Researcher: A tryptophan sits just ahead of the paired cysteines in our target, a thioredoxin domain-containing protein from Babesia. How does our minibinder meet it?

Target sequence: MVTFGSAVFGGAFRTLLNTQRRYIVKVVKTPEEYEAGLKVKDYALAKFSASWCKPCQKSKVFVEELSDEHPEFHFLEVDVDELPQIADEEGVKSIPMYKIFKHGKVIDIHIGGDKQQLKEVIQKCQPG

Starting binder: QKKKLVEFLVIYGKGSRVLRLSVEVPEDTPAAGRFKLYHEAAEKEFKKENIPFDEDDYNPYDQ

A model of the two together, with the target as the first chain:
């Protein structure tokens, strides 16, 4: 049996992987979903963004790739125009802003659109 | 409708450069609503001054 290298081992397998990637980042709709999302896994990453924010939109694919590479994190997205009370409570002063949680408590913050710096912040939260 | 002049910072150049800008904001604008005005003002200033920047590397910051 010959597998396609770029298709990586067949259509059914690819379809399942693509579906998983599409649903890895949870778009938060209510304050209750936000609070619950912080505790779904041992780690959570919350991205604060807005639809008009160009650097926020440009990082979307990169953040989805990070969520695929770091299954120990529950990835959340919060639109600051839709949920301004959460943005206020979290002290959001700039977007895009990322907060990293362990067991529901903030352990690190990253501000801005620099993709490599965000990757380094996430990597520092893990052993090795 | 009353407006106030709000000062904010734009951090860019991988954190090495800072601009201090001001924008008029309606007084009843919540903090999150100010971010759009900050981003618009920063983009206008960068274009006006021909400041090269990486779109992924500028951060208007509410003080």
């Amino acid at each position: 049996m010959v597998t396609f290298g770029s298709a990586v081992f067949g259509g059914a397998f690819r379809t399942l992987l693509n579906t998983q990637r599409r649903y890895i980042v949870k778009v938060v709709k209510t304050p209750e979903e936000y609070e619950a999302g912080l505790k779904v896994k041992d780690y959570a990453l919350a991205k604060f963004s807005a639809s008009w924010c160009k650097p926020c939109q440009k990082s979307k694919v990169f953040v989805e790739e990070l969520s695929d590479e770091h299954p120990e994190f529950h990835f959340l997205e919060v639109d600051v125009d839709e949920l301004p009370q959460i943005a206020d409570e979290e002290g959001v002063k700039s977007i895009p802003m990322y907060k990293i949680f362990k067991h529901g408590k903030v352990i690190d913050i990253h501000i801005g659109g620099d993709k490599q710096q965000l990757k380094e912040v996430i990597q520092k939260c893990q052993p090795g | 409708q009353k407006k106030k002049l709000v000062e904010f910072l734009v951090i860019y150049g991988k954190g090495s450069r800072v601009l201090r800008l001001s924008v008029e904001v309606p007084e009843d604008t919540p903090a999150a609503g100010r971010f759009k005005l900050y981003h618009e003002a920063a983009e206008k200033e960068f274009k006006k001054e021909n400041i090269p920047f990486d779109e992924d590397d500028y951060n208007p910051y509410d003080q």

Modeller: The binder's first helix lays Phe35, Lys36 and His39 against that residue, target Trp52. Binder residues 60 to 62, in the third strand, run beside target Lys93 and Ser94, while acidic side chains pair with target Lys54 and Lys58. All structures and binding outcomes here are computational estimates, and none has been measured.

Researcher: Is the Asp56Leu/Asn59Ile candidate predicted to bind less well than the starting design?

Modeller: Yes, less well. Binder Asp56 loses the charge that pairs with target Lys58, and Asn59, which only grazes the target, turns hydrophobic. No reliable pose emerges, so the new contacts are unknown.

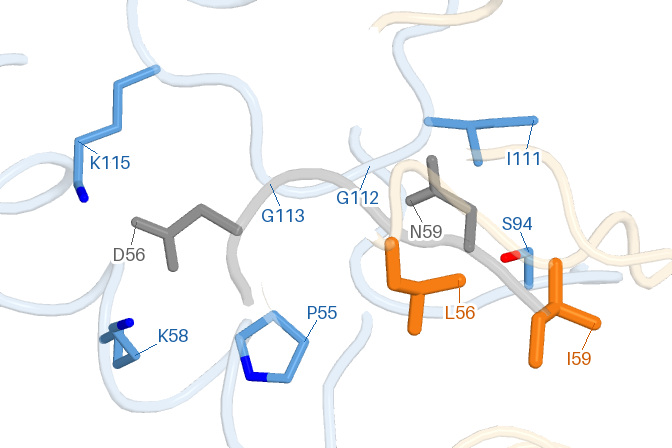
Asp56Leu/Asn59Ile overlaid on the earlier pose near target Lys58 and Ser94, with old side chains gray, new ones orange and target residues blue. Throughout, dashed lines are the polar contacts of just the one model drawn; a bond that most other predictions lack is treated as absent in the text.

Researcher: Rate Tyr58Glu/Tyr61Trp as a modification.

Modeller: Harmful to predicted binding, most likely. Binder Tyr58 has no consistent contact, but Tyr61 rests on target Lys93, Ser94 and Ile111. Tryptophan might be too bulky there, though the placement is too uncertain to tell.

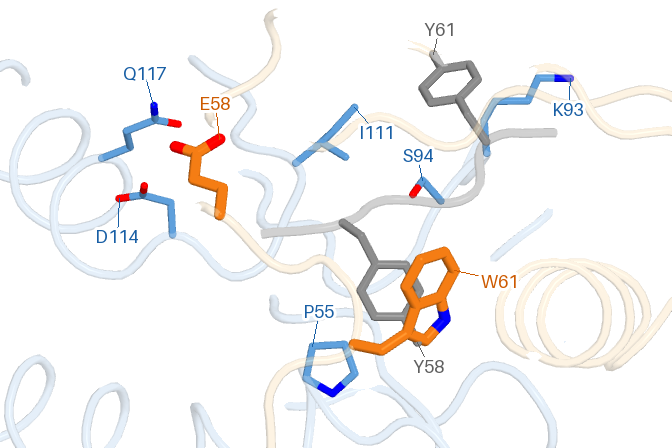
Tyr58Glu/Tyr61Trp overlaid on the earlier pose near target Pro55, Lys93, Ser94 and Ile111.

Researcher: If we swap in Tyr58Phe/Asp62Ser, does the binder hold on any differently?

Modeller: Yes, it is predicted to lose hold. Binder Asp62 lies against target Lys93, their backbones hydrogen-bonded. Serine could keep that bond but lacks the complementary charge. Without a dependable pose, the cause stays open.

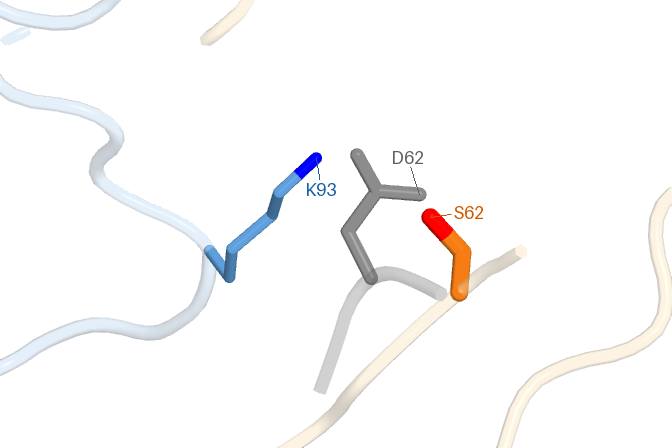
Asp62Ser overlaid on the earlier pose beside target Lys93.

Researcher: What is your best estimate for Phe35Leu/Asn59Gln: does it strengthen, weaken or preserve binding?

Modeller: It strengthens it greatly, by this estimate, and becomes the running best. Where asparagine hardly reached, binder Gln59 hydrogen-bonds to target Ser94 and the backbone of Ile95 and Pro96, and leans on Ile111. Leu35 keeps phenylalanine's contacts with target Trp52 and Lys93 but gives up Val80, Val92 and Ile95. Binder His39 also gains target Cys53, while Asp56 loses its salt bridge. Glutamine's longer reach is a plausible explanation, although the mutations arrive together.

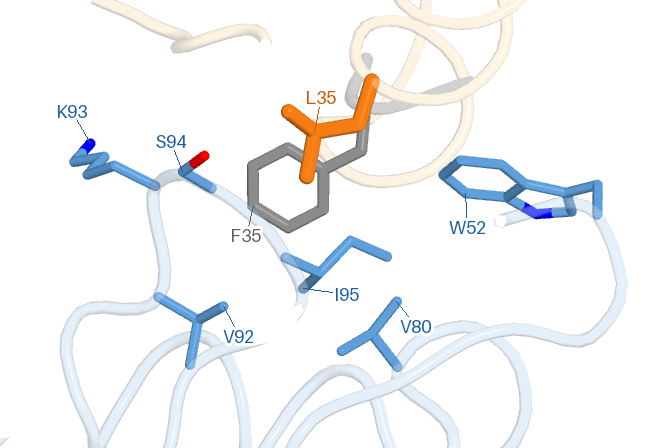
Phe35Leu among target Trp52, Val80, Val92, Lys93 and Ile95.

Researcher: Does His39Leu/Tyr58Phe bind less well than the new running best?

Modeller: Yes, far less well in the prediction. Binder Leu39 keeps target Trp52 but loses Cys53, and Phe58 drops the tyrosine's contact with target Pro55. Binder Glu43 also parts from target Lys54, although Asp56 regains its salt bridge. Both mutations remove polar groups, and either could matter.

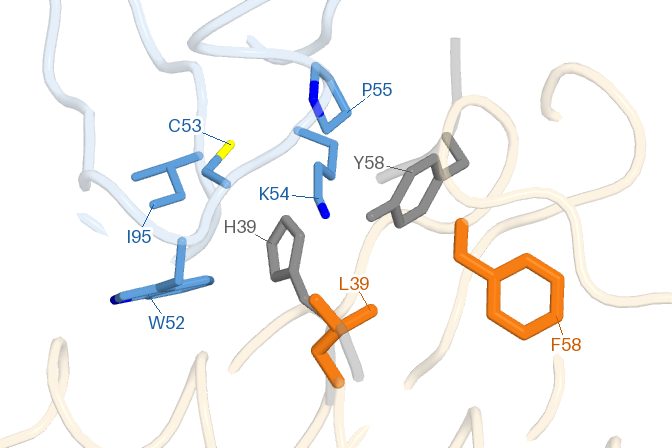
His39Leu/Tyr58Phe near target Trp52, Cys53 and Pro55.

Researcher: How would you rate Glu55Gln/Gln59Glu?

Modeller: Very harmful to predicted binding. Neutralizing binder residue 55 removes its salt bridge to target Lys58. Glu59 loses glutamine's hydrogen bonds and merely rests on target Gly112. A carboxylate cannot donate hydrogen bonds to backbone carbonyls as an amide can, which may explain that retreat.

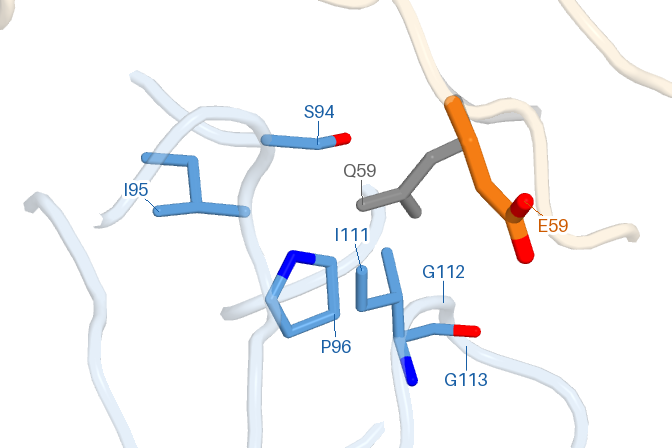
Gln59Glu near target Ser94, Ile95, Pro96 and Gly112.

Researcher: Does swapping in Gln59Asn/Pro60Thr change the hold?

Modeller: Yes, the modelled hold weakens. Yet binder Asn59 keeps the hydrogen bonds here, and Thr60 retains proline's backbone bond to target Ser94. Binder Glu55 loses its salt bridge to target Lys58, but the contacts explain this result only partly.

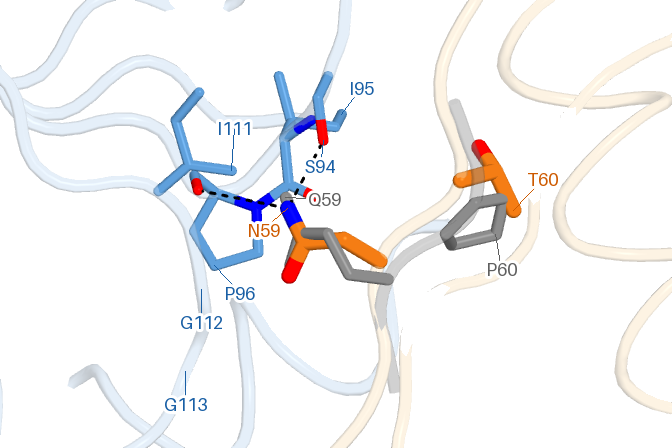
Gln59Asn/Pro60Thr beside target Ser94, Ile95, Pro96 and Ile111.

Researcher: Would you estimate that Glu43Gln/Gln63Glu strengthens, weakens or preserves binding?

Modeller: Weakens, by this estimate. Binder Glu43 forms a salt bridge with target Lys54, which neutral glutamine only brushes. Glu63 offers no compensation, losing even the faint touch that Gln63 has with target Lys93.

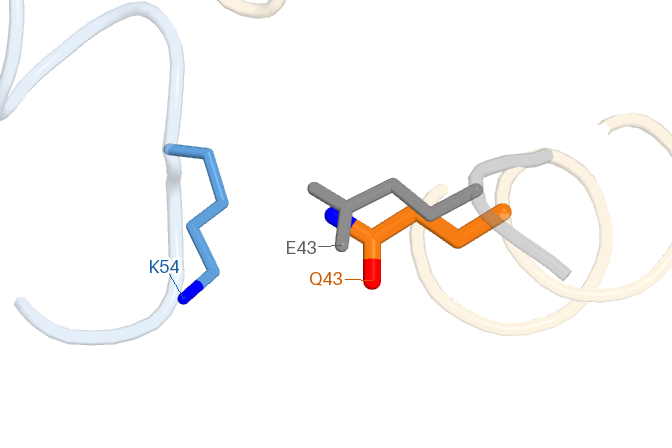
Glu43Gln beside target Lys54.

Researcher: Does Lys36Trp/Gln59Leu bind less well than the running best?

Modeller: Yes, much less well, as modelled, and it finds no trustworthy pose. Binder Lys36 normally lies along target Trp52, where a large ring might not fit. Leucine at 59 cannot make any of glutamine's side-chain hydrogen bonds.

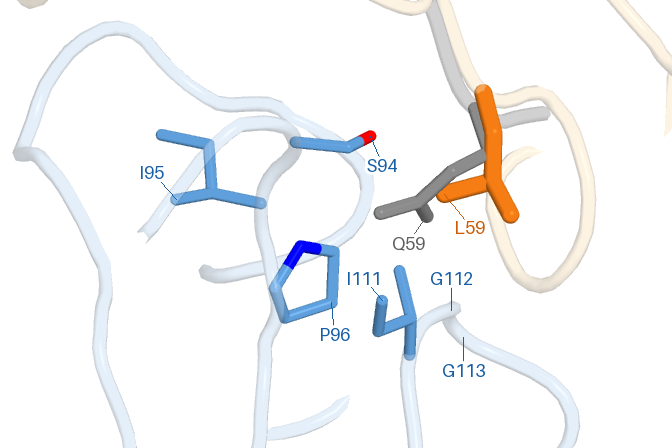
Gln59Leu near target Ser94, Ile95 and Pro96.

Researcher: Rate Gln59Asn/Asp62Glu.

Modeller: Most likely harmful, the prediction says. Binder Glu62 preserves aspartate's contacts with target Lys93, but Asn59 trades the hydrogen bonds for a contact with target Gly112. The shorter amide seems to reach its partners less reliably.

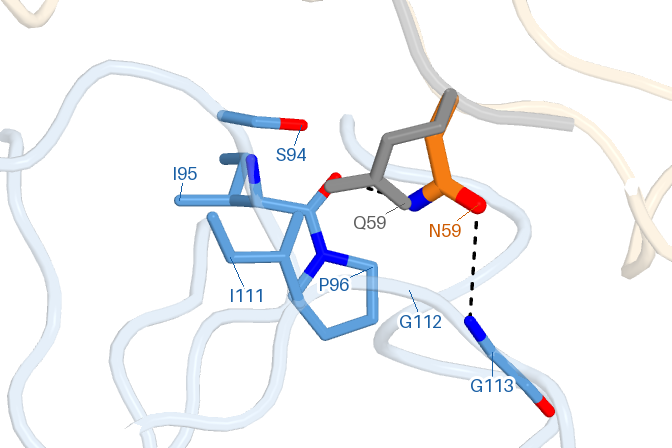
Gln59Asn near target Ser94, Ile95, Pro96 and Gly112.

Researcher: With Gln59Thr/Pro60Val swapped in, is the hold any different?

Modeller: Yes, it is expected to loosen. Binder Thr59 is polar but probably too short, touching only target Gly112. Val60 keeps the backbone bond to target Ser94, while binder Glu55 again loses its salt bridge.

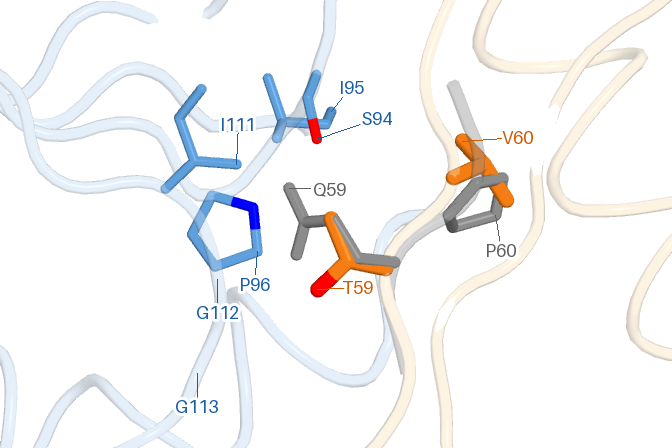
Gln59Thr/Pro60Val near target Ser94, Ile95 and Gly112.

Researcher: What is your best estimate for Lys14Gly/Glu43Lys?

Modeller: Much weaker binding, by this estimate. The mutations remove binder Lys14's salt bridge to target Asp114 and Glu43's to target Lys54. Lysine facing lysine could add repulsion, but there is no credible pose to confirm it.

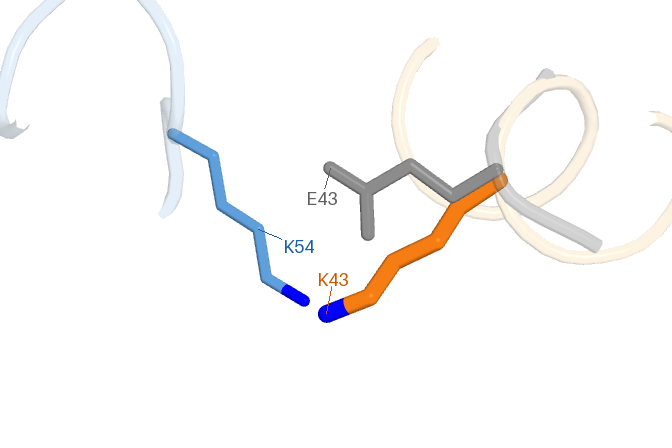
Glu43Lys overlaid on the earlier pose beside target Lys54.

Researcher: Does His39Trp/Gln59Asn bind less well than the running best?

Modeller: Yes, less well, according to the prediction. Binder Trp39 stays on target Trp52 and exchanges Cys53 for Pro55, while Asn59 loses the hydrogen bonds. Binder Tyr58 also leaves target Pro55. With so much changing, tryptophan's own effect is unclear.

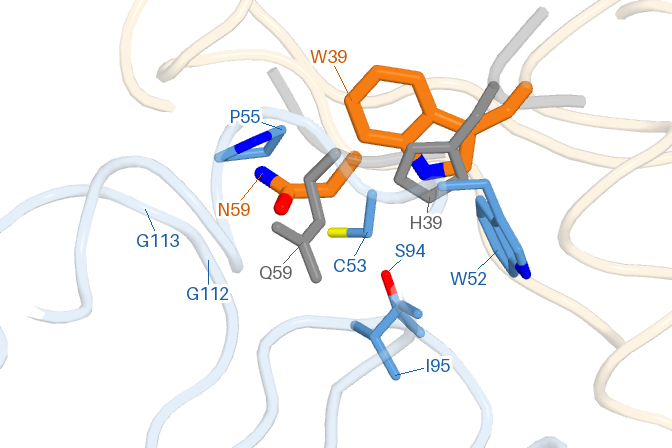
His39Trp/Gln59Asn near target Trp52, Cys53, Pro55 and Ser94.

Researcher: How do you rate Glu43Phe/Asp56Leu?

Modeller: Probably harmful to computed binding. The binder's acids at these positions meet target Lys54 and Lys58, but neither hydrophobic replacement keeps a lasting contact. The pose shifts, and binder Glu55 loses its salt bridge too. These lysines appear to prefer charged partners.

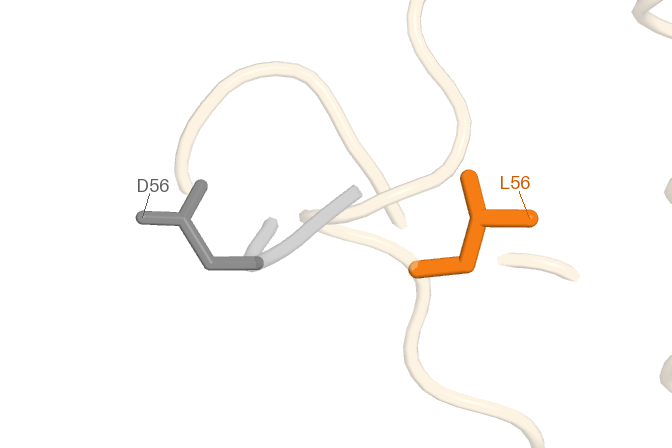
Asp56Leu with the old binder overlaid on the new pose, and no target residue near enough to show.

Researcher: If we swap in Asp56Tyr/Pro60Leu, does the hold change?

Modeller: Yes, the predicted hold drops sharply. A bulky ring replaces binder Asp56 beside target Lys58, and the strand loses its rigid proline next to target Ser94. The pose is too uncertain to separate those effects.

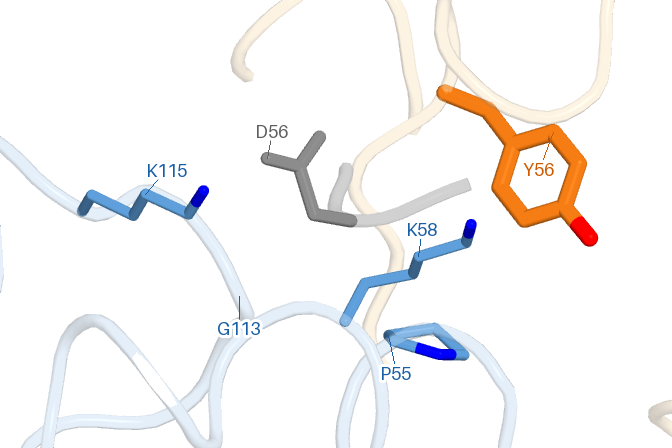
Asp56Tyr overlaid on the earlier pose near target Pro55, Lys58 and Lys115.

Researcher: Does Gln59Asn/Asp62Ser strengthen, weaken or preserve binding, as best you can estimate?

Modeller: It weakens it greatly, by this estimate. Binder Asn59 again falls back to target Gly112, while Ser62 keeps the backbone bond to target Lys93. The drop is larger than with Gln59Asn/Asp62Glu, suggesting that an acid at 62 suits the neighbouring lysine better than serine does.

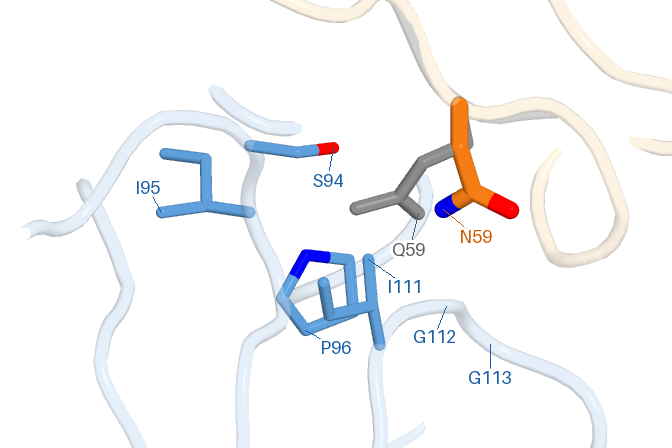
Gln59Asn near target Ser94, Pro96, Ile111 and Gly112.

Researcher: Does His39Tyr/Asp62Glu bind less well than the running best?

Modeller: No, it is predicted to bind better, and becomes the running best. Binder Tyr39 keeps histidine's contacts with target Trp52 and Cys53, adds Pro55, and hydrogen-bonds to the Ile95 backbone, presumably through its hydroxyl. The longer Glu62 adds a salt bridge to target Lys93. Binder Ala31 gains a backbone hydrogen bond to target Asp88, and Leu35 moves from target Trp52 to Ile95. Binder Glu43's salt bridge disappears, so it is evidently dispensable here. Either mutation may contribute to the gain.

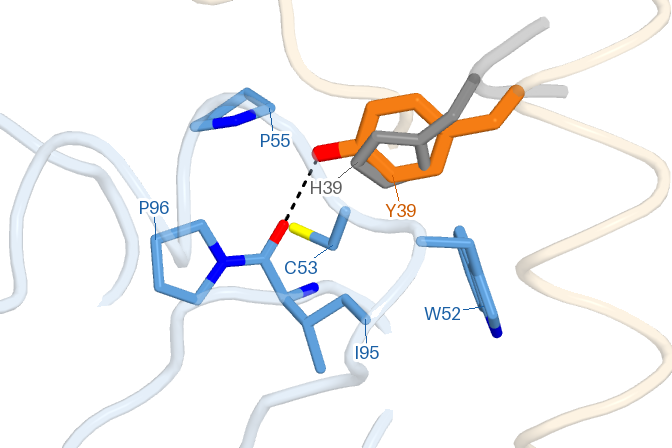
His39Tyr among target Trp52, Cys53, Pro55 and Ile95.

Researcher: Rate Ile11Phe/Pro60Leu against that design.

Modeller: Very harmful, going by the prediction. Binder residue 11 has no regular target contact either way, and Leu60 keeps the backbone bond to target Ser94. Binder Asp56 does leave target Lys54 and Lys58, but other contacts form, so the size of the drop is largely unexplained.

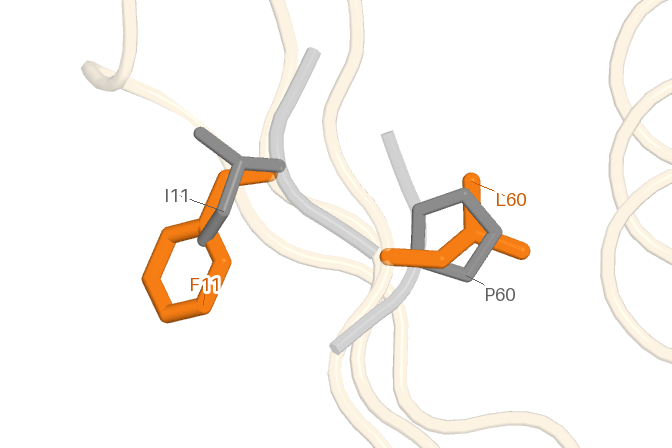
Ile11Phe/Pro60Leu, with no target residue near enough to show.

Researcher: Does swapping in Asp57Asn/Pro60Leu alter the hold?

Modeller: Yes, it loses much of its predicted hold. Binder residue 57 gives up only a glancing contact with target Pro55, and Leu60 still bonds to target Ser94. However, binder Gln59 loses its hydrogen bonds to target Ser94 and Ile95. Proline may help set the strand's shape, although it is never replaced alone.

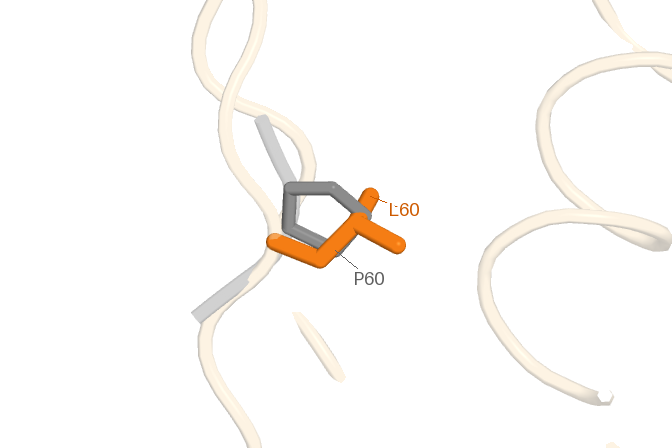
Asp57Asn's companion mutation Pro60Leu, with no target residue near enough to show.

Researcher: Which design comes out best overall?

Modeller: The one carrying Phe35Leu/His39Tyr/Asn59Gln/Asp62Glu. It is predicted to bind far better than the start, with a confidently modelled interface.

Final binder: QKKKLVEFLVIYGKGSRVLRLSVEVPEDTPAAGRLKLYYEAAEKEFKKENIPFDEDDYQPYEQ

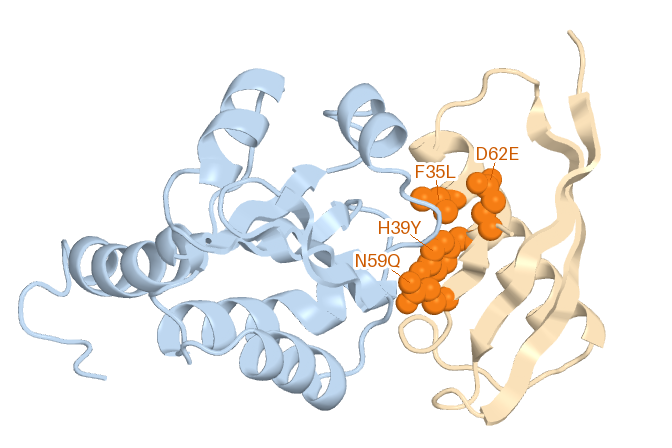
The final complex, with the target pale blue, the binder pale orange and side chains that differ from the start as orange spheres.

Researcher: So what does this target want from a binder?

Modeller: The predictions favor side chains that nestle against the target while hydrogen-bonding to its exposed backbone. At binder position 39, that means tyrosine, covering target Trp52, Cys53 and Pro55 and reaching Ile95. At 59, it means glutamine, a neutral amide long enough to engage target Ser94, Ile95 and Pro96. Binder Ala31, Ala32, Leu35 and Lys36 complete the helical face, while Pro60 and Tyr61 seat the strand against target Ser94 and Ile111. Acids at binder 55, 56 and 62 complement target Lys54, Lys58 and Lys93.

The predictions disfavor shortening, charging or making hydrophobic the side chain at binder 59, replacing Pro60, and stripping acids that face the target's lysines. Because the mutations come in pairs, each single-position preference remains an inference.